A phenylalanine in a loop of the target, an ATP-binding protein from Acinetobacter, marks this site: the starting nanobody surrounds it with framework, CDR2 and CDR3 residues. Nearby helices offer glutamines, alanines and lysines.

Target: MIKKTLATVMMISALGFSSMTFAATLQQNMQALGKNYKAFNQTNNAAEANKALDNMRAAATDAKKVKLKGRGDASAPTSTQLYDQLIAQIDKTQALVKGGHLDHAKMEGKKIAEIRDQGHKIYQ

Starting nanobody: QVQLVESGGGLVQPGGSLRLSCAASGFTFSDSFMTWVRQAPGKGPEWIAVIYYSLVYHRTDSTKGRFTISRDNAKNTLYLQMTSLKPEDTALYYCAKLVFRGGKFSIDYRGPGTQVTVSS

Here is the predicted structure of the unmutated complex.
């Protein structure tokens, strides 16, 4: 009985769970972006900084798929334009990390928060 | 070392209730996306709900309103409160820690599961 039970659990867990994924919602993408922004600013390790920026880029790219309605201000950037600015800023910041300029990258990375805050003002 | 250990499963009659617990260790529990997944006999695994801090994302319509995911960060414990249980809720229930990559969540670590059987 115990051997049969263990074999069944092992077969189910080995294949079905390792391929199991689901797409993040917009809110989950924004939470993942915030979590990784914090991790980026707290680390002094270039590899950890790169991983955080990779995760931020993935979150922004996925969040961009949901077009948001503005508050009627035609002069404000669209949500797509804001996410493109955010991704471009993440890429600039990551280039500095990869170039060995982590302190400069942290200064440049503050612009990531500025773009996020602009988006909050427009689309909240 | 990451550990996740589920408990609280068992045999229950239709209409009954159970509370599952998952004791977590070896990672920063309070800052982690956590989930319950179930697998019924002969079926693929099914996401129930995801929790991050106090924010809940229910994933399965058939359990929405009957199952409630919650967490106690002081105790490093994840919960699943199940009510109005039905025979189709019979499954092995797994606690899992998620990892986020490429706009998707996947299972980083999971426990061995706890069996829930809903039967007369």

The structures and binding effects here are a model's presumably reasonable guesses, computed rather than measured. Each round mutates the parent, the best design so far. Numbering is sequential along each chain, with no antibody scheme.

## Round 1: Exchanging aromatics

The binder receives p.Tyr52Phe in CDR2 and p.Phe100Tyr in CDR3. Tyr52 rests against target Gln31, and Phe100 against target Ala24, Ala32 and Ala59. With both mutations, the nanobody is predicted to bind less tightly. No reliable pose emerges to show whether removing one hydroxyl or adding the other matters more.

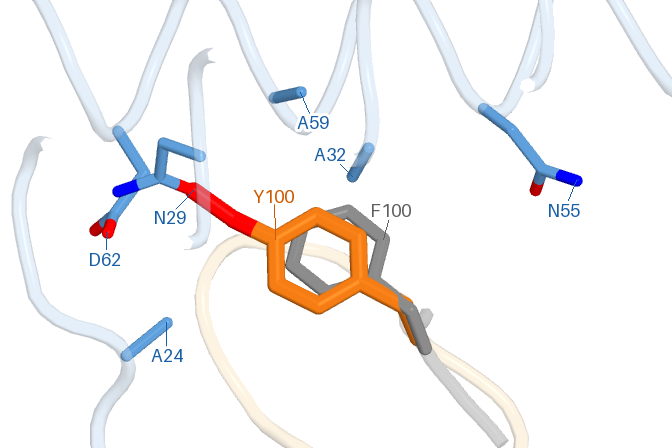
Binder p.Phe100Tyr, with the old side chain gray, the new one orange, and target residues including Ala24, Ala32 and Ala59 blue. In every panel, a dashed line is a polar contact in that particular model; a bond that most other predictions lack is treated as absent in the text.

## Round 2: Histidine in CDR2

Mutation p.Tyr57His replaces a tyrosine that touches target Gln27 and Gln28 and hydrogen-bonds to Gln31. If you make it, predicted binding rises sharply, and this design becomes the parent. His57 lies against target Thr25 and Gln28, while binder Phe33 gains contact with target Ala32. The smaller ring may let the surfaces settle together.

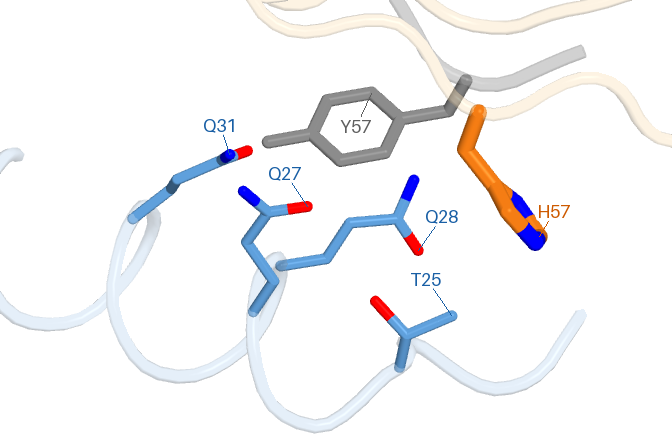
Binder p.Tyr57His with target Thr25, Gln27, Gln28 and Gln31.

## Round 3: Aspartate and valine

Here p.Ser32Asp changes a CDR1 serine that grazes target Lys35, and p.Phe100Val removes the ring facing the target's alanines. The pair is predicted to fall far short of the parent. Its pose is uncertain, so lost hydrophobic contact is only a possible cause.

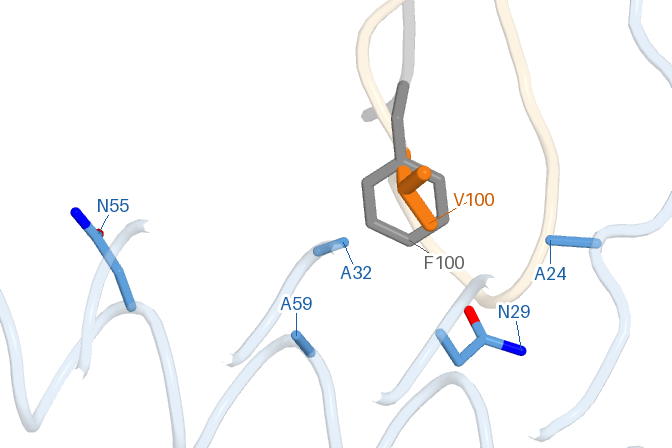
Binder p.Phe100Val with target Ala24, Ala32 and Ala59.

## Round 4: Shifting charge

Mutation p.His57Asp replaces the ring beside target Thr25 and Gln28, while p.Arg101Ser removes a CDR3 positive charge near target Lys51. With these, the nanobody is predicted to bind more tightly, and both carry forward.

Asp57 touches and hydrogen-bonds to target Gln28, and Ser101 brushes Lys51 and Asn55. Binder Lys104 loses contact with target Phe22, the loop phenylalanine. The new bond and relief of charge repulsion could each help, but neither mutation is tested alone.

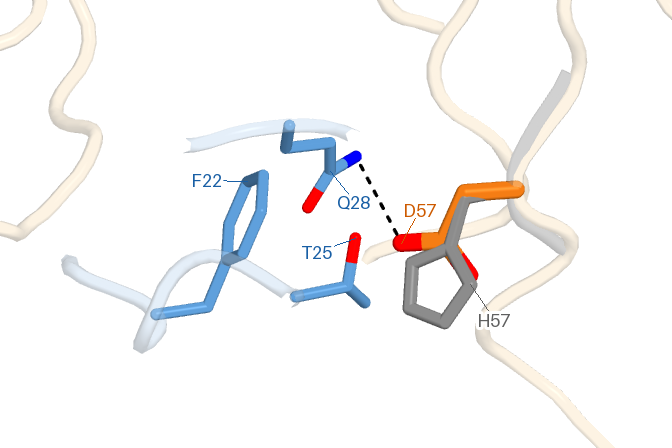
Binder p.His57Asp with target Phe22, Thr25 and Gln28.

## Round 5: Two tyrosines

Next come p.Phe33Tyr in CDR1 and p.Gly102Tyr in CDR3. Phe33 spans target Gln31, Ala32 and Lys35, while Gly102 skims Asn55 and Ala58. If you make both, computed binding drops steeply.

Tyr33 trades that packing for a hydrogen bond to Gln31, and Tyr102 only grazes Ala58. Despite some contacts gained elsewhere, binder Asp31 loses a salt bridge to target Lys38. Either disturbed CDR1 packing or the loss of glycine's flexibility could be responsible.

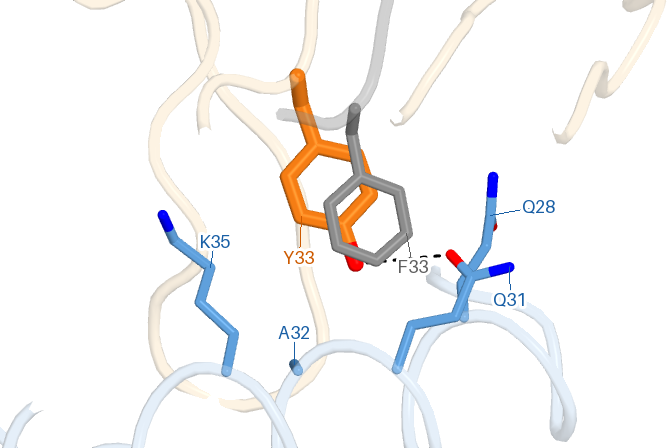
Binder p.Phe33Tyr with target Gln31, Ala32 and Lys35.

## Round 6: An amide in CDR1

Mutation p.Asp31Gln neutralizes a residue that forms salt bridges with target Lys35 and Lys38. It is predicted to underperform the parent. Gln31 keeps a backbone hydrogen bond to Lys35 but neither bridge, suggesting that the negative charge contributes.

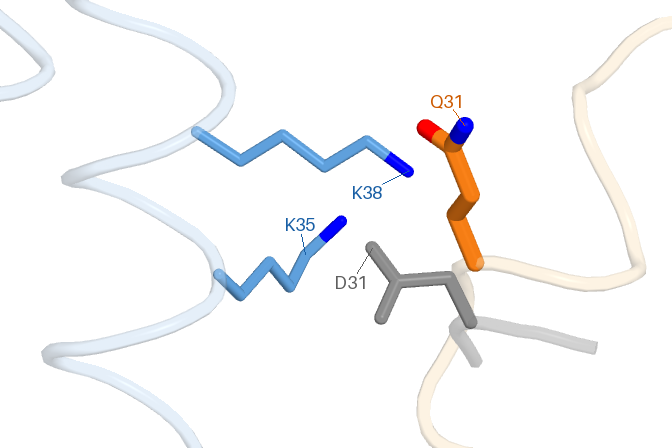
Binder p.Asp31Gln with target Lys35 and Lys38.

## Round 7: Isoleucine in CDR3

Mutation p.Phe100Ile replaces a residue that now contacts target Ala32, Asn55 and Ala59, with a backbone hydrogen bond to Asn55. With it, the nanobody is expected to bind far less tightly.

Ile100 touches target Gln28 and Ala32 but loses Asn55 and Ala59, and the bridge from binder Asp31 to target Lys38 breaks. Hydrophobicity alone seems insufficient: a shorter, branched side chain probably cannot span the same surface.

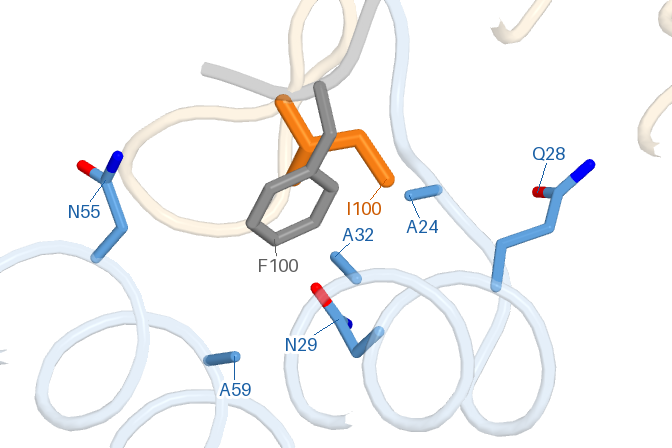
Binder p.Phe100Ile with target Gln28, Ala32, Asn55 and Ala59.

## Round 8: Leucine in CDR1

Mutation p.Phe33Leu removes the ring lying across target Gln31, Ala32 and Lys35. If you make it, predicted binding goes down markedly. There is no dependable pose to inspect, but leucine may be a poor substitute for a broad, flat face.

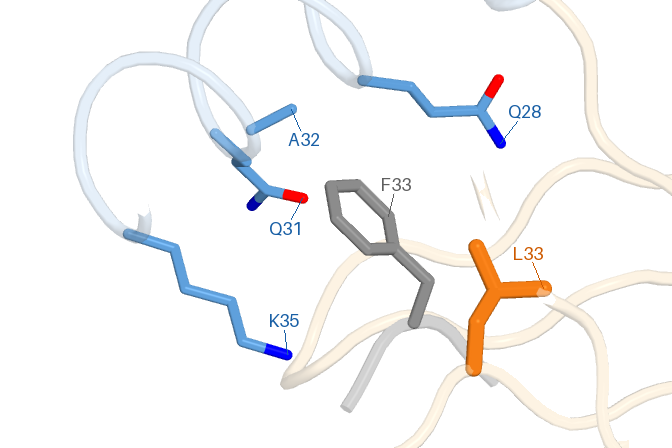
Binder p.Phe33Leu with target Gln31, Ala32 and Lys35.

## Round 9: Aspartate and methionine

Now p.Phe33Asp replaces that same ring, alongside p.Phe105Met in CDR3. Phe105 nestles against target Phe22, Ala24 and Gln28, and its backbone hydrogen-bonds to that of Phe22. In the prediction, this pair trails the parent by a wide margin. The binder cannot be placed reliably, and either lost ring could account for the result.

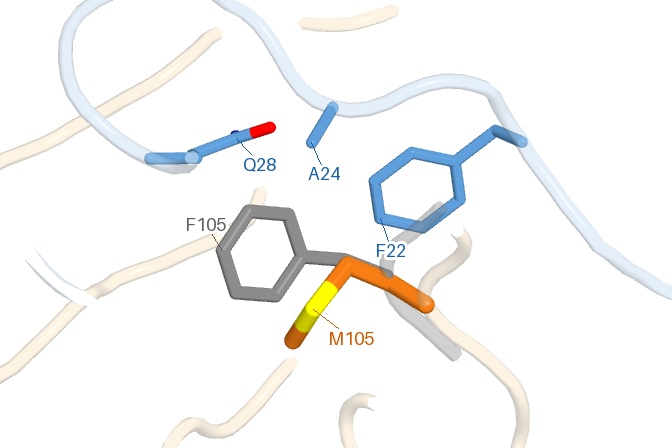
Binder p.Phe105Met with target Phe22, Ala24 and Gln28.

## Round 10: Polar neighbors

Mutations p.Phe100Thr and p.Ser101Asn alter the ring against target Ala32, Asn55 and Ala59 and the serine grazing Lys51 and Asn55. With both, modelled binding is much weaker. Thr100 retains only Ala32, and Asn101 finds no lasting partner. As with isoleucine, reduced reach at position 100 is a plausible contributor.

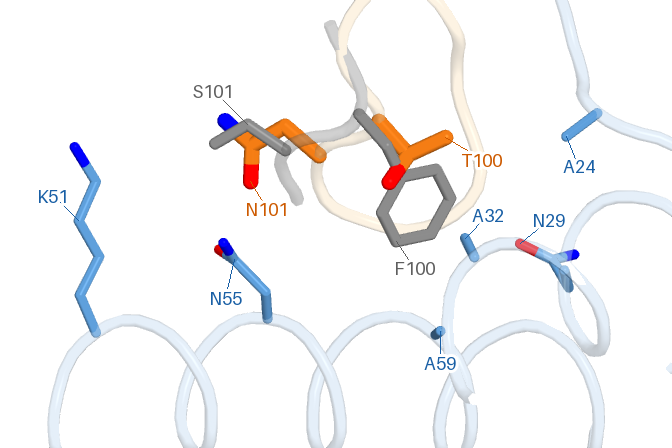
Binder p.Phe100Thr and p.Ser101Asn with target Ala32, Lys51, Asn55 and Ala59.

## Round 11: Valine in CDR3

Mutation p.Leu98Val shortens a side chain touching target Phe22. If you make it, predicted binding stays about level, and the parent is kept. Val98 only just reaches Phe22, and binder Phe33 loses contact with target Ala32. Other binder residues around Phe22 may make this leucine dispensable.

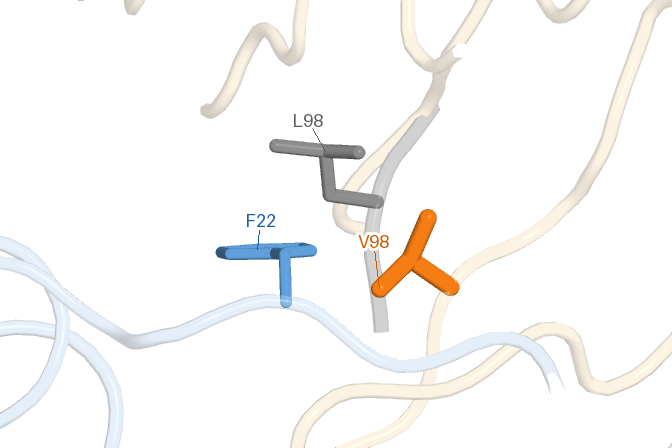
Binder p.Leu98Val with target Phe22.

## Round 12: Asparagine and threonine

Here p.Tyr52Asn replaces a ring against target Gln31 and Lys35, and p.Phe105Thr one against Phe22, Ala24 and Gln28. The pair is predicted to underperform the parent badly. Lost aromatic packing is a reasonable guess, though no trustworthy pose supports it.

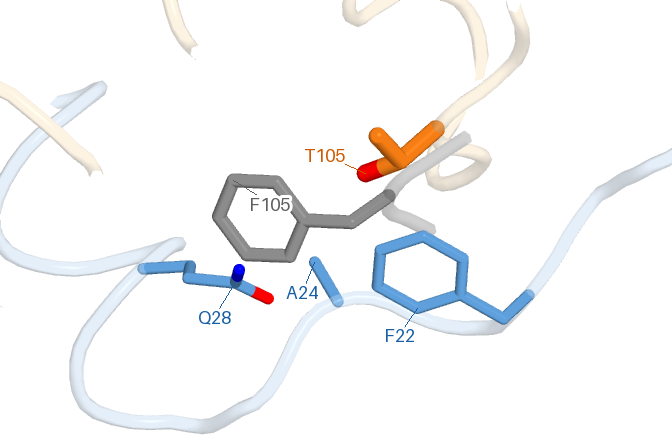
Binder p.Phe105Thr with target Phe22, Ala24 and Gln28.

## Round 13: Glutamate in CDR1

Mutation p.Phe33Glu puts an acid where the ring meets target Gln31, Ala32 and Lys35. With it, the nanobody is predicted to bind less tightly. Glu33 forms a salt bridge to Lys35, but binder Asp31 loses its bridges to target Lys35 and Lys38. The new ion pair seems to displace existing ones while sacrificing packing.

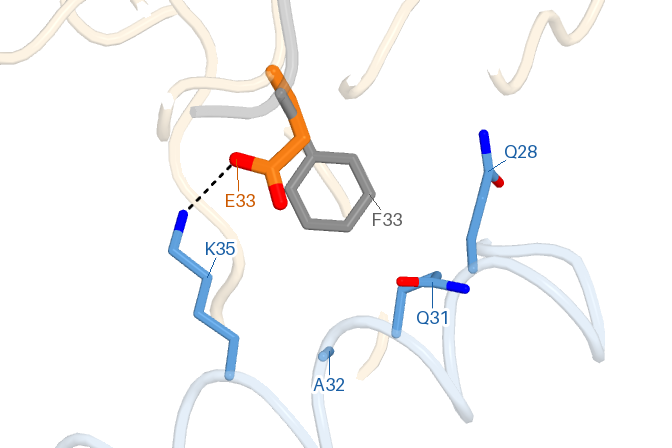
Binder p.Phe33Glu with target Gln31, Ala32 and Lys35.

## Round 14: Adding a methyl

Mutation p.Ser101Thr enlarges a residue in glancing contact with target Lys51 and Asn55. If you make it, computed binding hardly moves, and the parent stays. Thr101 merely brushes Asn55, so the methyl probably has little to engage.

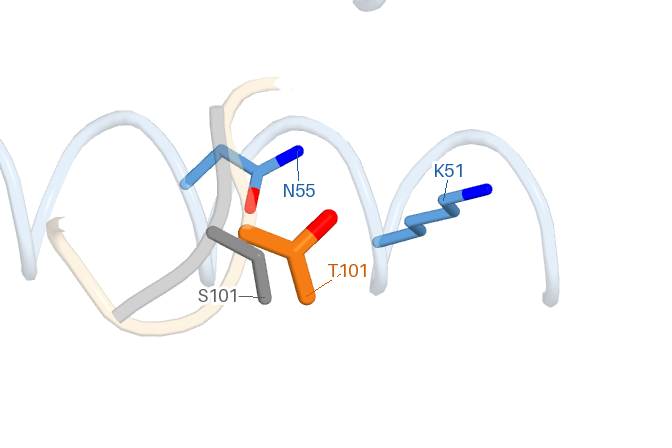
Binder p.Ser101Thr with target Lys51 and Asn55.

## Round 15: Glutamate and serine

Mutation p.Asp31Glu lengthens the acid paired with target Lys35 and Lys38, while p.Phe105Ser removes the ring beside Phe22, Ala24 and Gln28. Predicted binding stands far below the parent's. Without a credible pose, contacts cannot explain this. The result resembles the other Phe105 replacements, but each includes a second mutation.

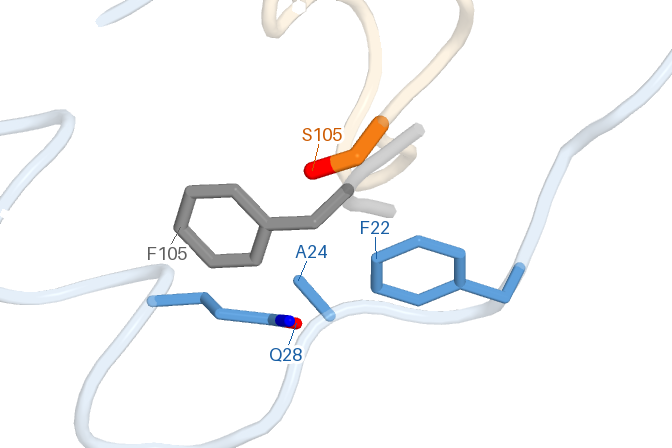
Binder p.Phe105Ser with target Phe22, Ala24 and Gln28.

## What the predictions favor

The best design comes from round 4 and carries p.Tyr57Asp and p.Arg101Ser relative to the start. It is predicted to bind far better than the starting nanobody, with moderate confidence in its interface.

Final nanobody: QVQLVESGGGLVQPGGSLRLSCAASGFTFSDSFMTWVRQAPGKGPEWIAVIYYSLVDHRTDSTKGRFTISRDNAKNTLYLQMTSLKPEDTALYYCAKLVFSGGKFSIDYRGPGTQVTVSS

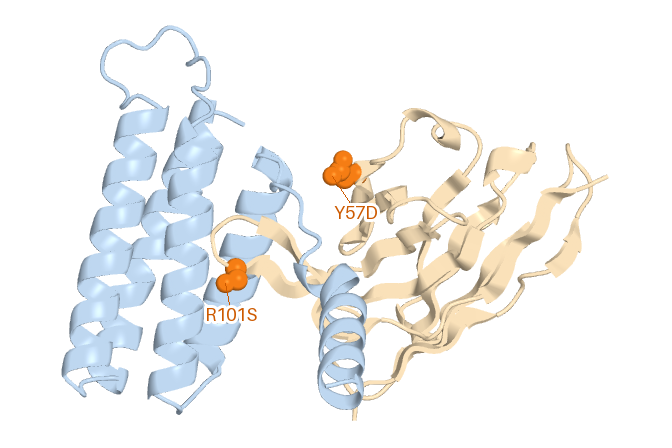
The final complex, with the target pale blue, the binder pale orange, and the side chains from p.Tyr57Asp and p.Arg101Ser as orange spheres.

The predictions favor phenylalanine at binder positions 33 and 100 against the target's helices, and aspartate at 31 facing target Lys35 and Lys38. Single mutations support each choice. Keeping binder Tyr52 and Phe105 also looks prudent, on evidence from paired mutations only. Framework residues Val37, Pro45, Trp47 and Tyr94 cover the target's hydrophobic stretch from Phe17 to Phe22, but remain untested.

The modelled gains come from a polar side chain smaller than tyrosine at binder position 57, best as aspartate combined with a small, neutral residue at 101. Position 98 tolerates leucine or valine. The predictions argue against trading the key phenylalanines for aliphatic or polar side chains, neutralizing Asp31, or adding an acid that competes for its lysine partners.